# Nanobody designs against the LOXL3 SRCR domain

The target is an SRCR domain of human lysyl oxidase homolog 3 (LOXL3).

Target sequence: VRLKGGAHPGEGRVEVLKASTWGTVCDRKWDLHAASVVCRELGFGSAREALSGARMGQGMGAIHLSEVRCSGQELSLWKCPHKNITAEDCSHSQDAGVRCN

Starting nanobody, numbered sequentially along the chain: QVQLQESGGGLVQPGGSLRLSCAASGRTLKDSNSSWFRQAPGKEREFVAVAGAHYDYTFYADSVQGRFTVSRDDAKNTVYLQMNSLKPEDTAVYYCAILVLTSDGDYLLYWGQGTQVTVSA

Modelled complex:
Amino acid sequence: VRLKGGAHPGEGRVEVLKASTWGTVCDRKWDLHAASVVCRELGFGSAREALSGARMGQGMGAIHLSEVRCSGQELSLWKCPHKNITAEDCSHSQDAGVRCN
Amino acid sequence: QVQLQESGGGLVQPGGSLRLSCAASGRTLKDSNSSWFRQAPGKEREFVAVAGAHYDYTFYADSVQGRFTVSRDDAKNTVYLQMNSLKPEDTAVYYCAILVLTSDGDYLLYWGQGTQVTVSA
Repeated sequence: VRLKGGAHPGEGRVEVLKASTWGTVCDRKWDLHAASVVCRELGFGSAREALSGARMGQGMGAIHLSEVRCSGQELSLWKCPHKNITAEDCSHSQDAGVRCN
Repeated sequence: QVQLQESGGGLVQPGGSLRLSCAASGRTLKDSNSSWFRQAPGKEREFVAVAGAHYDYTFYADSVQGRFTVSRDDAKNTVYLQMNSLKPEDTAVYYCAILVLTSDGDYLLYWGQGTQVTVSA
């Protein structure tokens, strides 16, 4: 996982790696539990905010994940129940972001 | 170019203590988040603790809260993990990591090589 586009360390658009290609996460069902998983995966420990509507900027290319439903204790986003993006109407105007503590 | 070297692991009895060290070279730790993760046999790597770039921020996984303390010595460019009241469940390879900003503008963790901690009755 990586963060892009934030003004400070620990904030940005969430991107995940699939098949050697970085892609974004759709903000459908995006919540603080999922943000916690990202922030912990990056060594921040906790999340301050889950961001929707591409508030940290729109990505390009693939959207890899949608409807990510984390309990908040998962070790990575890929361990959370989710949908791979296929026929779902999701665009980069819906790219998920975080602010970590 | 950045190198992280963990040390201080070993075998310890339950209830014992160990202090892990992570010496950095190739960049200063002063303005970076420094964190500890661990990976137990058959499990995925999990977050343990973080010393934030601002010295007053620390955060601990629930499983180690109150038993582990993270600290930093900027003069030695080293981060520490003091582990007290160790339990068999703390057995794992412990990794230090720092948050780095890549030339592409991405924040990613850079990892050390790990040090083994074994807590055995």

All structures and effects on binding described here are computed predictions, not measurements.

## CDR contacts with the target's first strand and Phe44 loop

The first design is N33F+Y57S+D106R. In the starting nanobody, Asn33 (CDR1) rests against target Phe44, while Tyr57 (CDR2) hydrogen-bonds to the target's Phe44 backbone and Ser46 and touches its Asn101. Asp106 (CDR3) forms salt bridges with target Arg2 and Lys4. Together, the changes decrease predicted affinity, and the variant cannot be placed reliably. Lost hydrogen bonds or repulsion between positive charges could contribute, but no one substitution can be blamed.

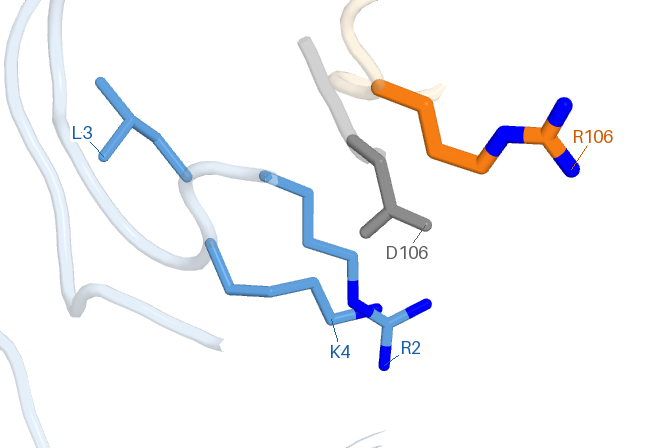
D106R laid onto the parent's pose near target Arg2, Leu3 and Lys4, with the old side chain gray, the new one orange and target residues blue. Throughout, dashed lines are the polar contacts of just the one model drawn; some don't hold up in repeat predictions, and the text doesn't count them.

N33L+L99Y+D106N alters both Asn33 and CDR3 Leu99, which contact target Phe44, and neutralizes the aspartate paired with target Arg2 and Lys4. With these substitutions, the predicted verdict is impaired binding. No dependable pose emerges. Tyrosine may crowd the space at position 99, though the three effects cannot be separated.

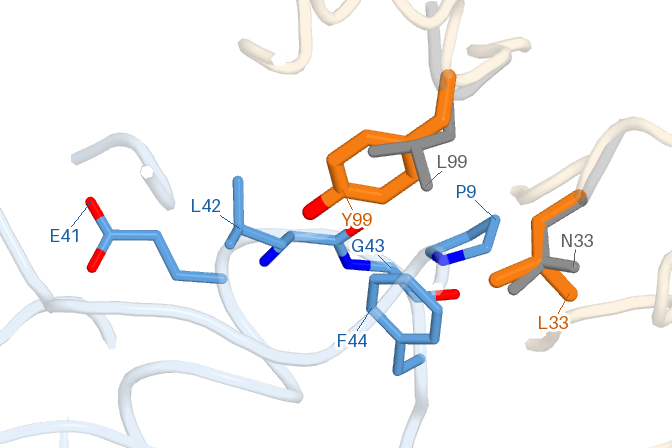
L99Y and N33L laid onto the parent's pose, with target Pro9 and Glu41 through Phe44.

Consider L108F, which enlarges a CDR3 leucine lying against target Arg2 and Trp22. It tends to worsen modelled binding and leaves the pose uncertain. A rigid aromatic ring may be hard to accommodate beside these two large side chains.

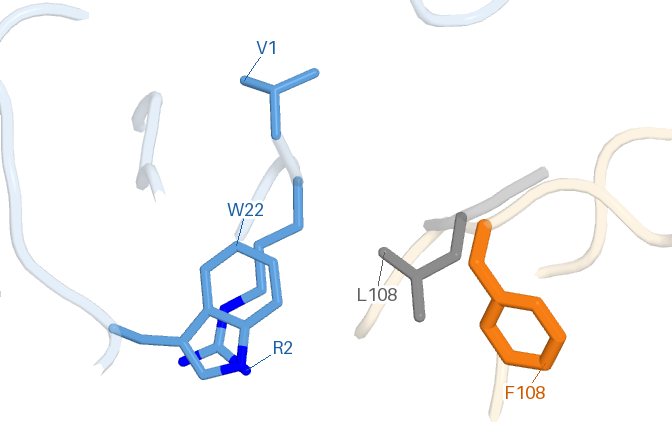
L108F beside target Val1, Arg2 and Trp22.

L108V shortens the same leucine next to target Arg2 and Trp22. Compared with the parent, its predicted binding is about equivalent, and it is not kept. Val108 has no consistent target contact, and framework Glu44 and Glu46 lose their packing against target Lys79 and Leu75, respectively. The leucine's contacts therefore seem to contribute little.

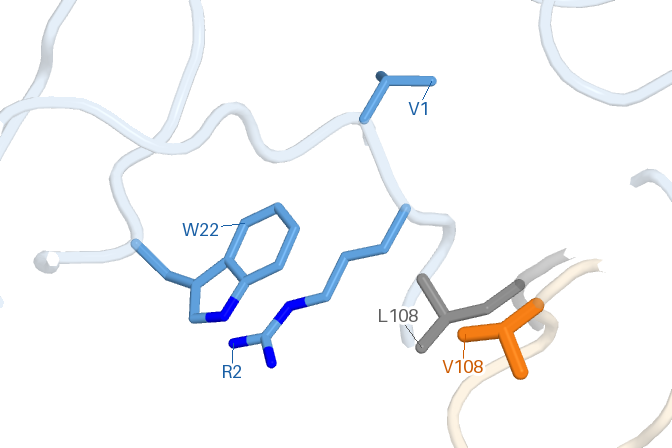
L108V beside target Val1, Arg2 and Trp22.

L99E puts an acid in place of the leucine that meets target Phe44. The change decreases predicted affinity, and no reliable pose is found. A carboxylate is costly to strip of water, and a phenyl ring probably offers it little in return.

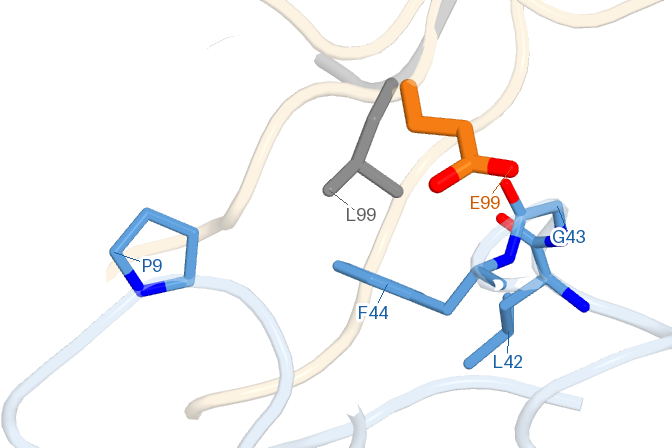
L99E laid onto the parent's pose, with target Pro9, Leu42, Gly43 and Phe44.

Y57R replaces the CDR2 tyrosine that hydrogen-bonds to the target's Phe44 backbone and Ser46 and lies against its Asn101. If it is introduced, binding is expected to suffer. The placement becomes uncertain, suggesting that in this parent a flexible arginine cannot stand in for the tyrosine's ring and hydrogen bonds.

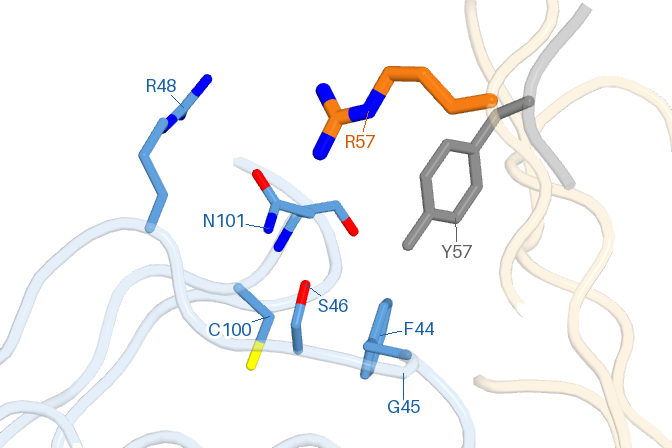
Y57R near target Phe44, Gly45, Ser46, Arg48, Cys100 and Asn101.

## CDR3 and its surroundings

Consider D106G, which removes the side chain that forms salt bridges with target Arg2 and Lys4. It greatly improves predicted binding, and this design becomes the parent. Gly106 only grazes target Arg2, Leu3 and Lys4, but binder Asp104 now pairs with Arg2, and binder Leu99 gains contact with target Pro9. Glycine permits backbone angles that other residues resist, so it may let CDR3 settle more comfortably along the strand while a neighboring acid takes over the charge pairing.

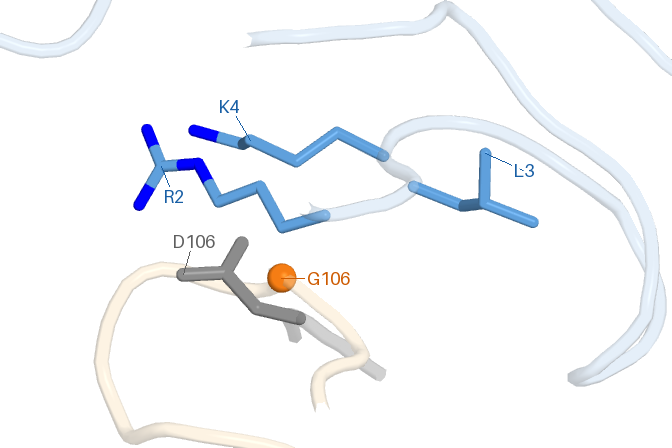
D106G beside target Arg2, Leu3 and Lys4.

F59L+L99V+L109R changes three hydrophobic residues. Phe59 (CDR2) covers target Gly45 and Ser46, Leu99 touches target Pro9 and Phe44, and Leu109 (CDR3) meets target Leu42 in a helix. Against the parent, predicted binding is much worse, with no trustworthy pose. Shrinking two side chains and charging a third plausibly disrupts nonpolar packing, but their individual shares are unknown.

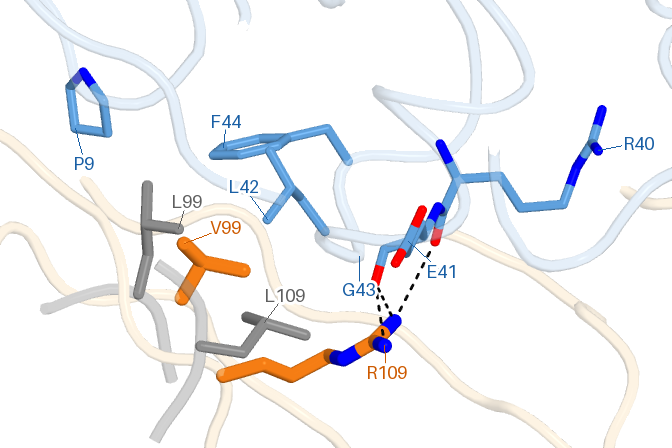
L109R and L99V near target Pro9 and Arg40 through Phe44.

L108Q makes the residue beside target Arg2 and Trp22 polar. The change increases predicted affinity and is carried forward. Gln108 still lies against Arg2 but no longer contacts Trp22. A flexible, neutral amide may suit the charged neighbor better than leucine, valine or phenylalanine, although the last two were tried in an earlier parent and no new hydrogen bond explains the gain.

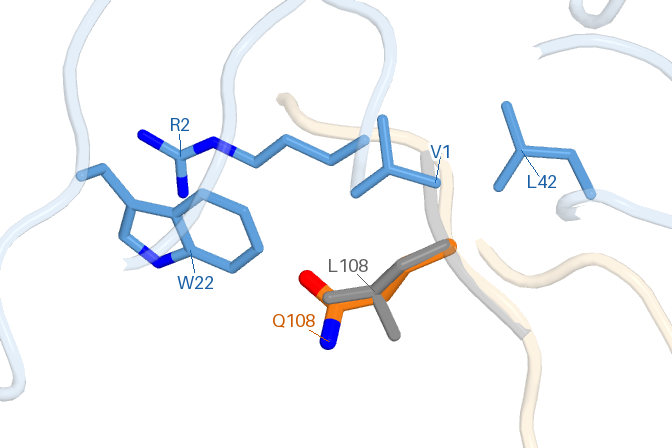
L108Q with target Val1, Arg2, Trp22 and Leu42.

L99A trims the leucine touching target Pro9 and Phe44 to a methyl group. If it is introduced, the forecast is severely impaired binding. The nanobody no longer has a well-defined placement. Alanine probably leaves a gap, and together with L99E this suggests that the position needs both the reach and the nonpolar surface of leucine.

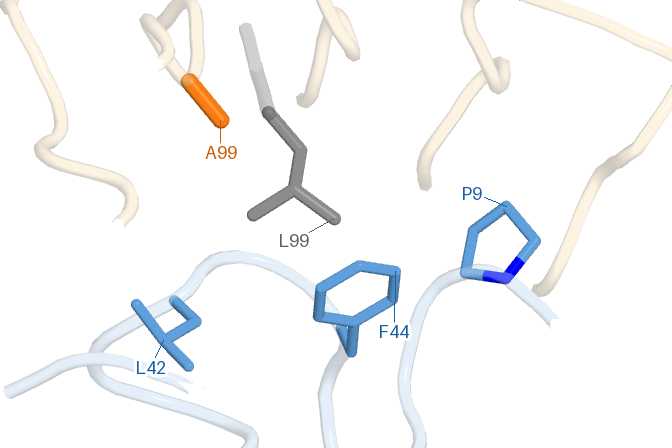
L99A with target Pro9, Leu42 and Phe44.

Consider V100L, at a CDR3 position with no consistent target contact. It tends to leave predicted binding alone, so the parent stays. Leu100 does not engage the target either, which likely explains the result. Binder Gln108 picks up contact with target Trp22, without evident benefit.

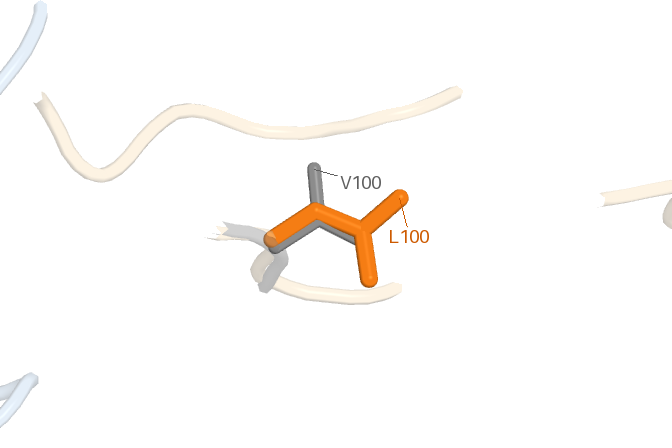
V100L, with no target residue close enough to be drawn.

## CDR2 and the edges of the interface

G52F+Y57R+Y107W spans two loops. Gly52 (CDR2) has no steady contact, while Tyr57 hydrogen-bonds to target Phe44 and Ser46 and touches target Asn101. Tyr107 (CDR3) makes a backbone-to-backbone hydrogen bond with target Leu3 and rests on target Pro9. The variant's predicted binding is better than the parent's, and all three substitutions are kept.

Phe52 now packs against target Phe44 and Asn101, Arg57 only brushes Asn101, and Trp107 preserves both of the tyrosine's interactions. Binder Asn33 and Ser35 lose their contacts with target Phe44 and Gly43, respectively. Since Y57R alone was unfavorable in an earlier parent, the new ring at position 52 may compensate for the missing tyrosine, but this design isolates none of the three.

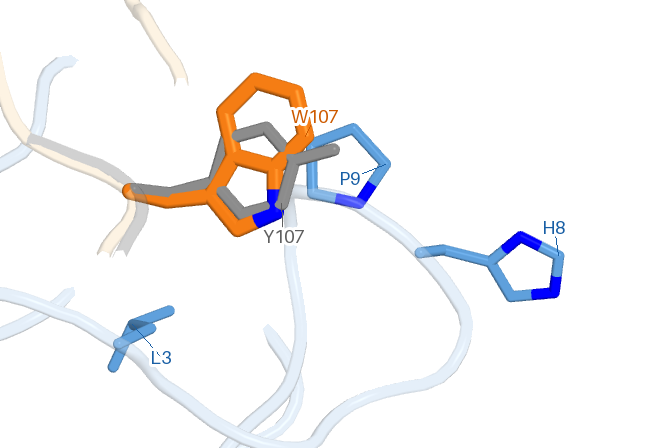
Y107W beside target Leu3, His8 and Pro9.

D56G removes a CDR2 side chain that has no lasting contact with the target. The change does not appreciably alter predicted affinity and is not kept. Gly56 also stays clear of the target, so the charge here appears to matter little.

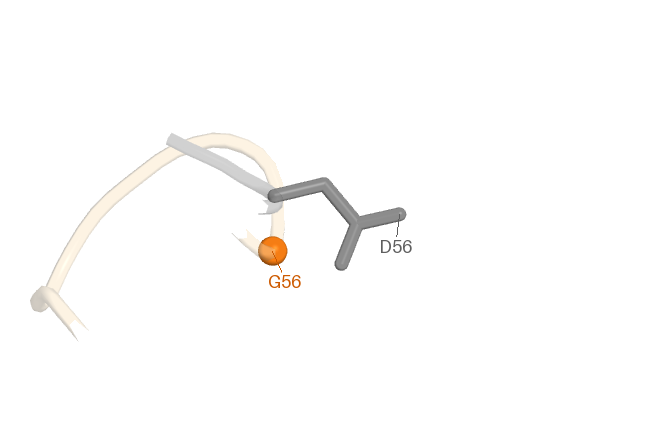
D56G, with no target residue near enough to be shown.

V100L is tried again in the current parent, where Val100 still makes no steady contact. The predicted verdict is essentially no change, and valine stays. Leu100 remains off the interface, and a hydrogen bond that appears between binder Arg57 and the target's Asn101 backbone brings no clear advantage.

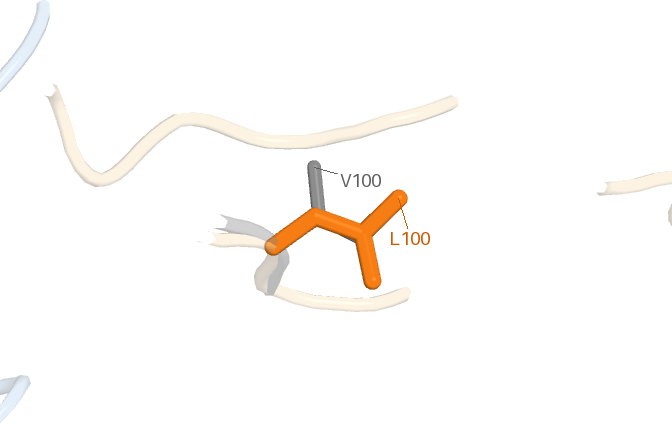
V100L in the updated parent, with no target residue in drawing range.

Consider S32H, at a CDR1 serine that does not consistently touch the target. It leaves modelled binding about where it was and is set aside. His32 finds no partner, which probably accounts for its neutrality. The hydrogen bond from binder Arg57 to the target's Asn101 backbone shows up here too, again with little apparent effect.

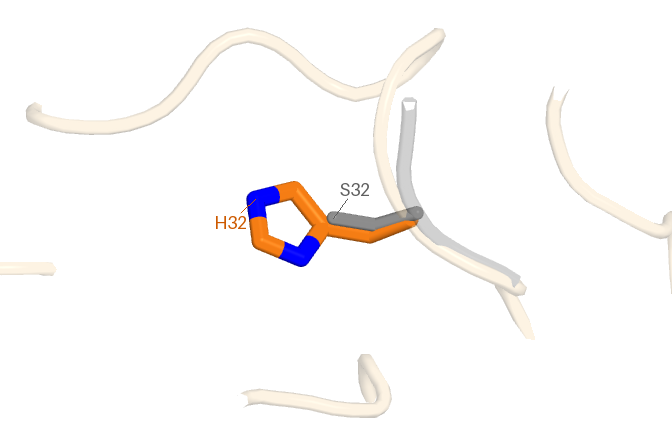
S32H, with no target residue close enough to appear.

## Side chains facing target Phe44, Leu42 and the first strand

F52E exchanges the ring lying against target Phe44 and Asn101 for an acid. Relative to the parent, predicted binding is far worse. Glu52 loses Phe44 and makes only slight contact with Asn101. This supports a role for nonpolar packing at position 52, although the added charge may carry its own penalty.

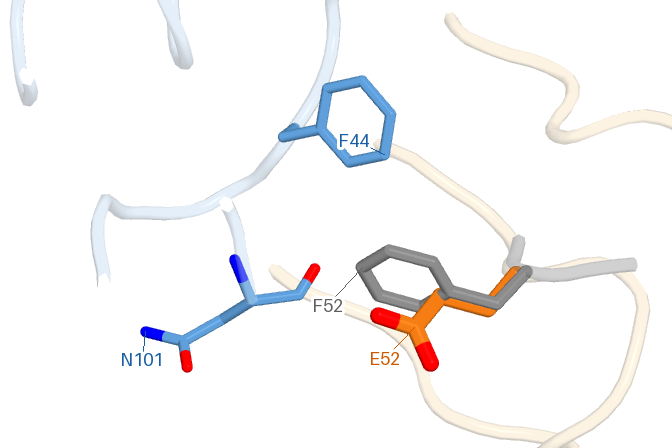
F52E beside target Phe44 and Asn101.

L109I swaps the leucine that meets target Leu42 for its isomer. The change sharply decreases predicted affinity, and the pose becomes unreliable. Isoleucine is similarly hydrophobic but branches closer to the backbone, so shape probably matters here, either for the fit against Leu42 or for the conformation of CDR3.

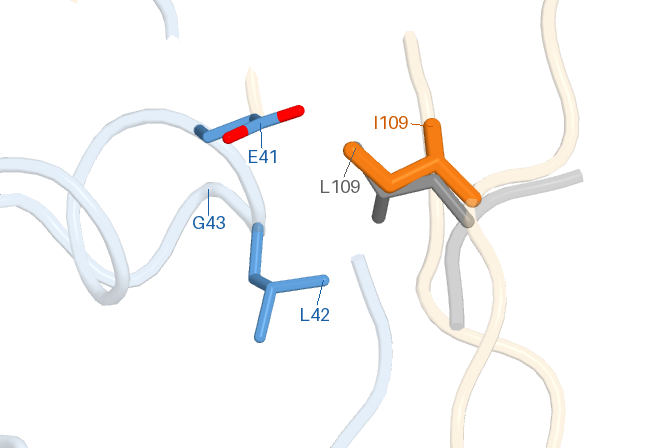
L109I beside target Glu41, Leu42 and Gly43.

F52L+G105L+G106A replaces the ring against target Phe44 and Asn101 along with two CDR3 glycines. Gly105 skims target Leu3 and Lys4, and Gly106 skims both of these and Arg2. With these substitutions, binding is expected to be strongly impaired. Leu52 keeps Phe44 but loses Asn101, Leu105 remains in marginal contact, and Ala106 packs against Arg2 and Lys4. A stiffer CDR3 or the loss of the ring could be responsible, and the added packing does not make up the difference.

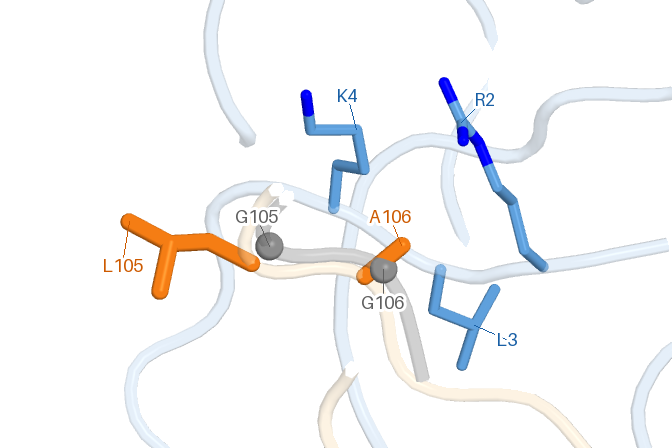
G106A and G105L beside target Arg2, Leu3 and Lys4.

## The resulting interface

The best design is G52F+Y57R+D106G+Y107W+L108Q. Its predicted binding is far better than that of the starting nanobody, and its interface is modelled with confidence.

Final sequence: QVQLQESGGGLVQPGGSLRLSCAASGRTLKDSNSSWFRQAPGKEREFVAVAFAHYDRTFYADSVQGRFTVSRDDAKNTVYLQMNSLKPEDTAVYYCAILVLTSDGGWQLYWGQGTQVTVSA

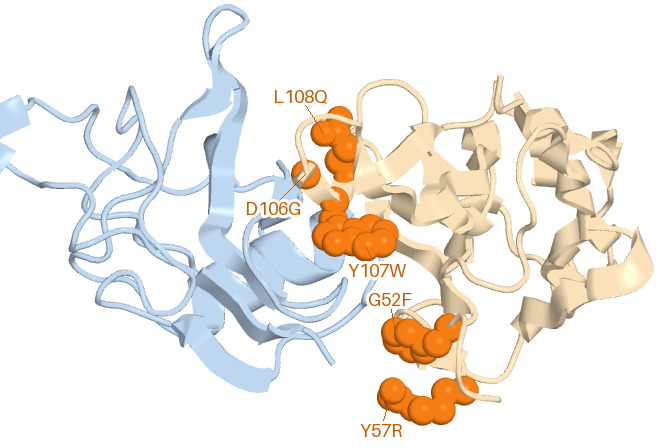
The whole final complex, with the target pale blue, the binder pale orange and side chains that differ from the start as orange spheres.

The predictions favor well-fitted nonpolar side chains around target Leu42 and Phe44. Binder position 99 does best with leucine, since alanine and glutamate both cost predicted affinity. Position 109 prefers leucine even over isoleucine, and position 52 strongly prefers phenylalanine to glutamate. Binder Phe37, Phe47, Val50 and Phe59 cover target Arg40, Gly43, Gly45 and Ser46 between them. Framework Glu44 forms a salt bridge with target Lys79 and, with Glu46, touches target Leu75. None of these supporting residues was varied alone.

Along the target's first strand, the models favor glycine at binder position 106 and glutamine at 108. Binder Asp104 pairs with target Arg2 and hydrogen-bonds through its backbone to target Lys4. An aromatic residue at 107, tyrosine or tryptophan, rests on target Pro9 while its backbone bonds to target Leu3.

The predictions argue against acids facing target Phe44, an aromatic ring at 108, and replacing Tyr57 with arginine on its own in the starting background. They also caution against keeping a salt bridge for its own sake, as Asp106 shows. The substitutions tried at binder positions 32, 56 and 100, which make no steady contact, offer no clear predicted gain.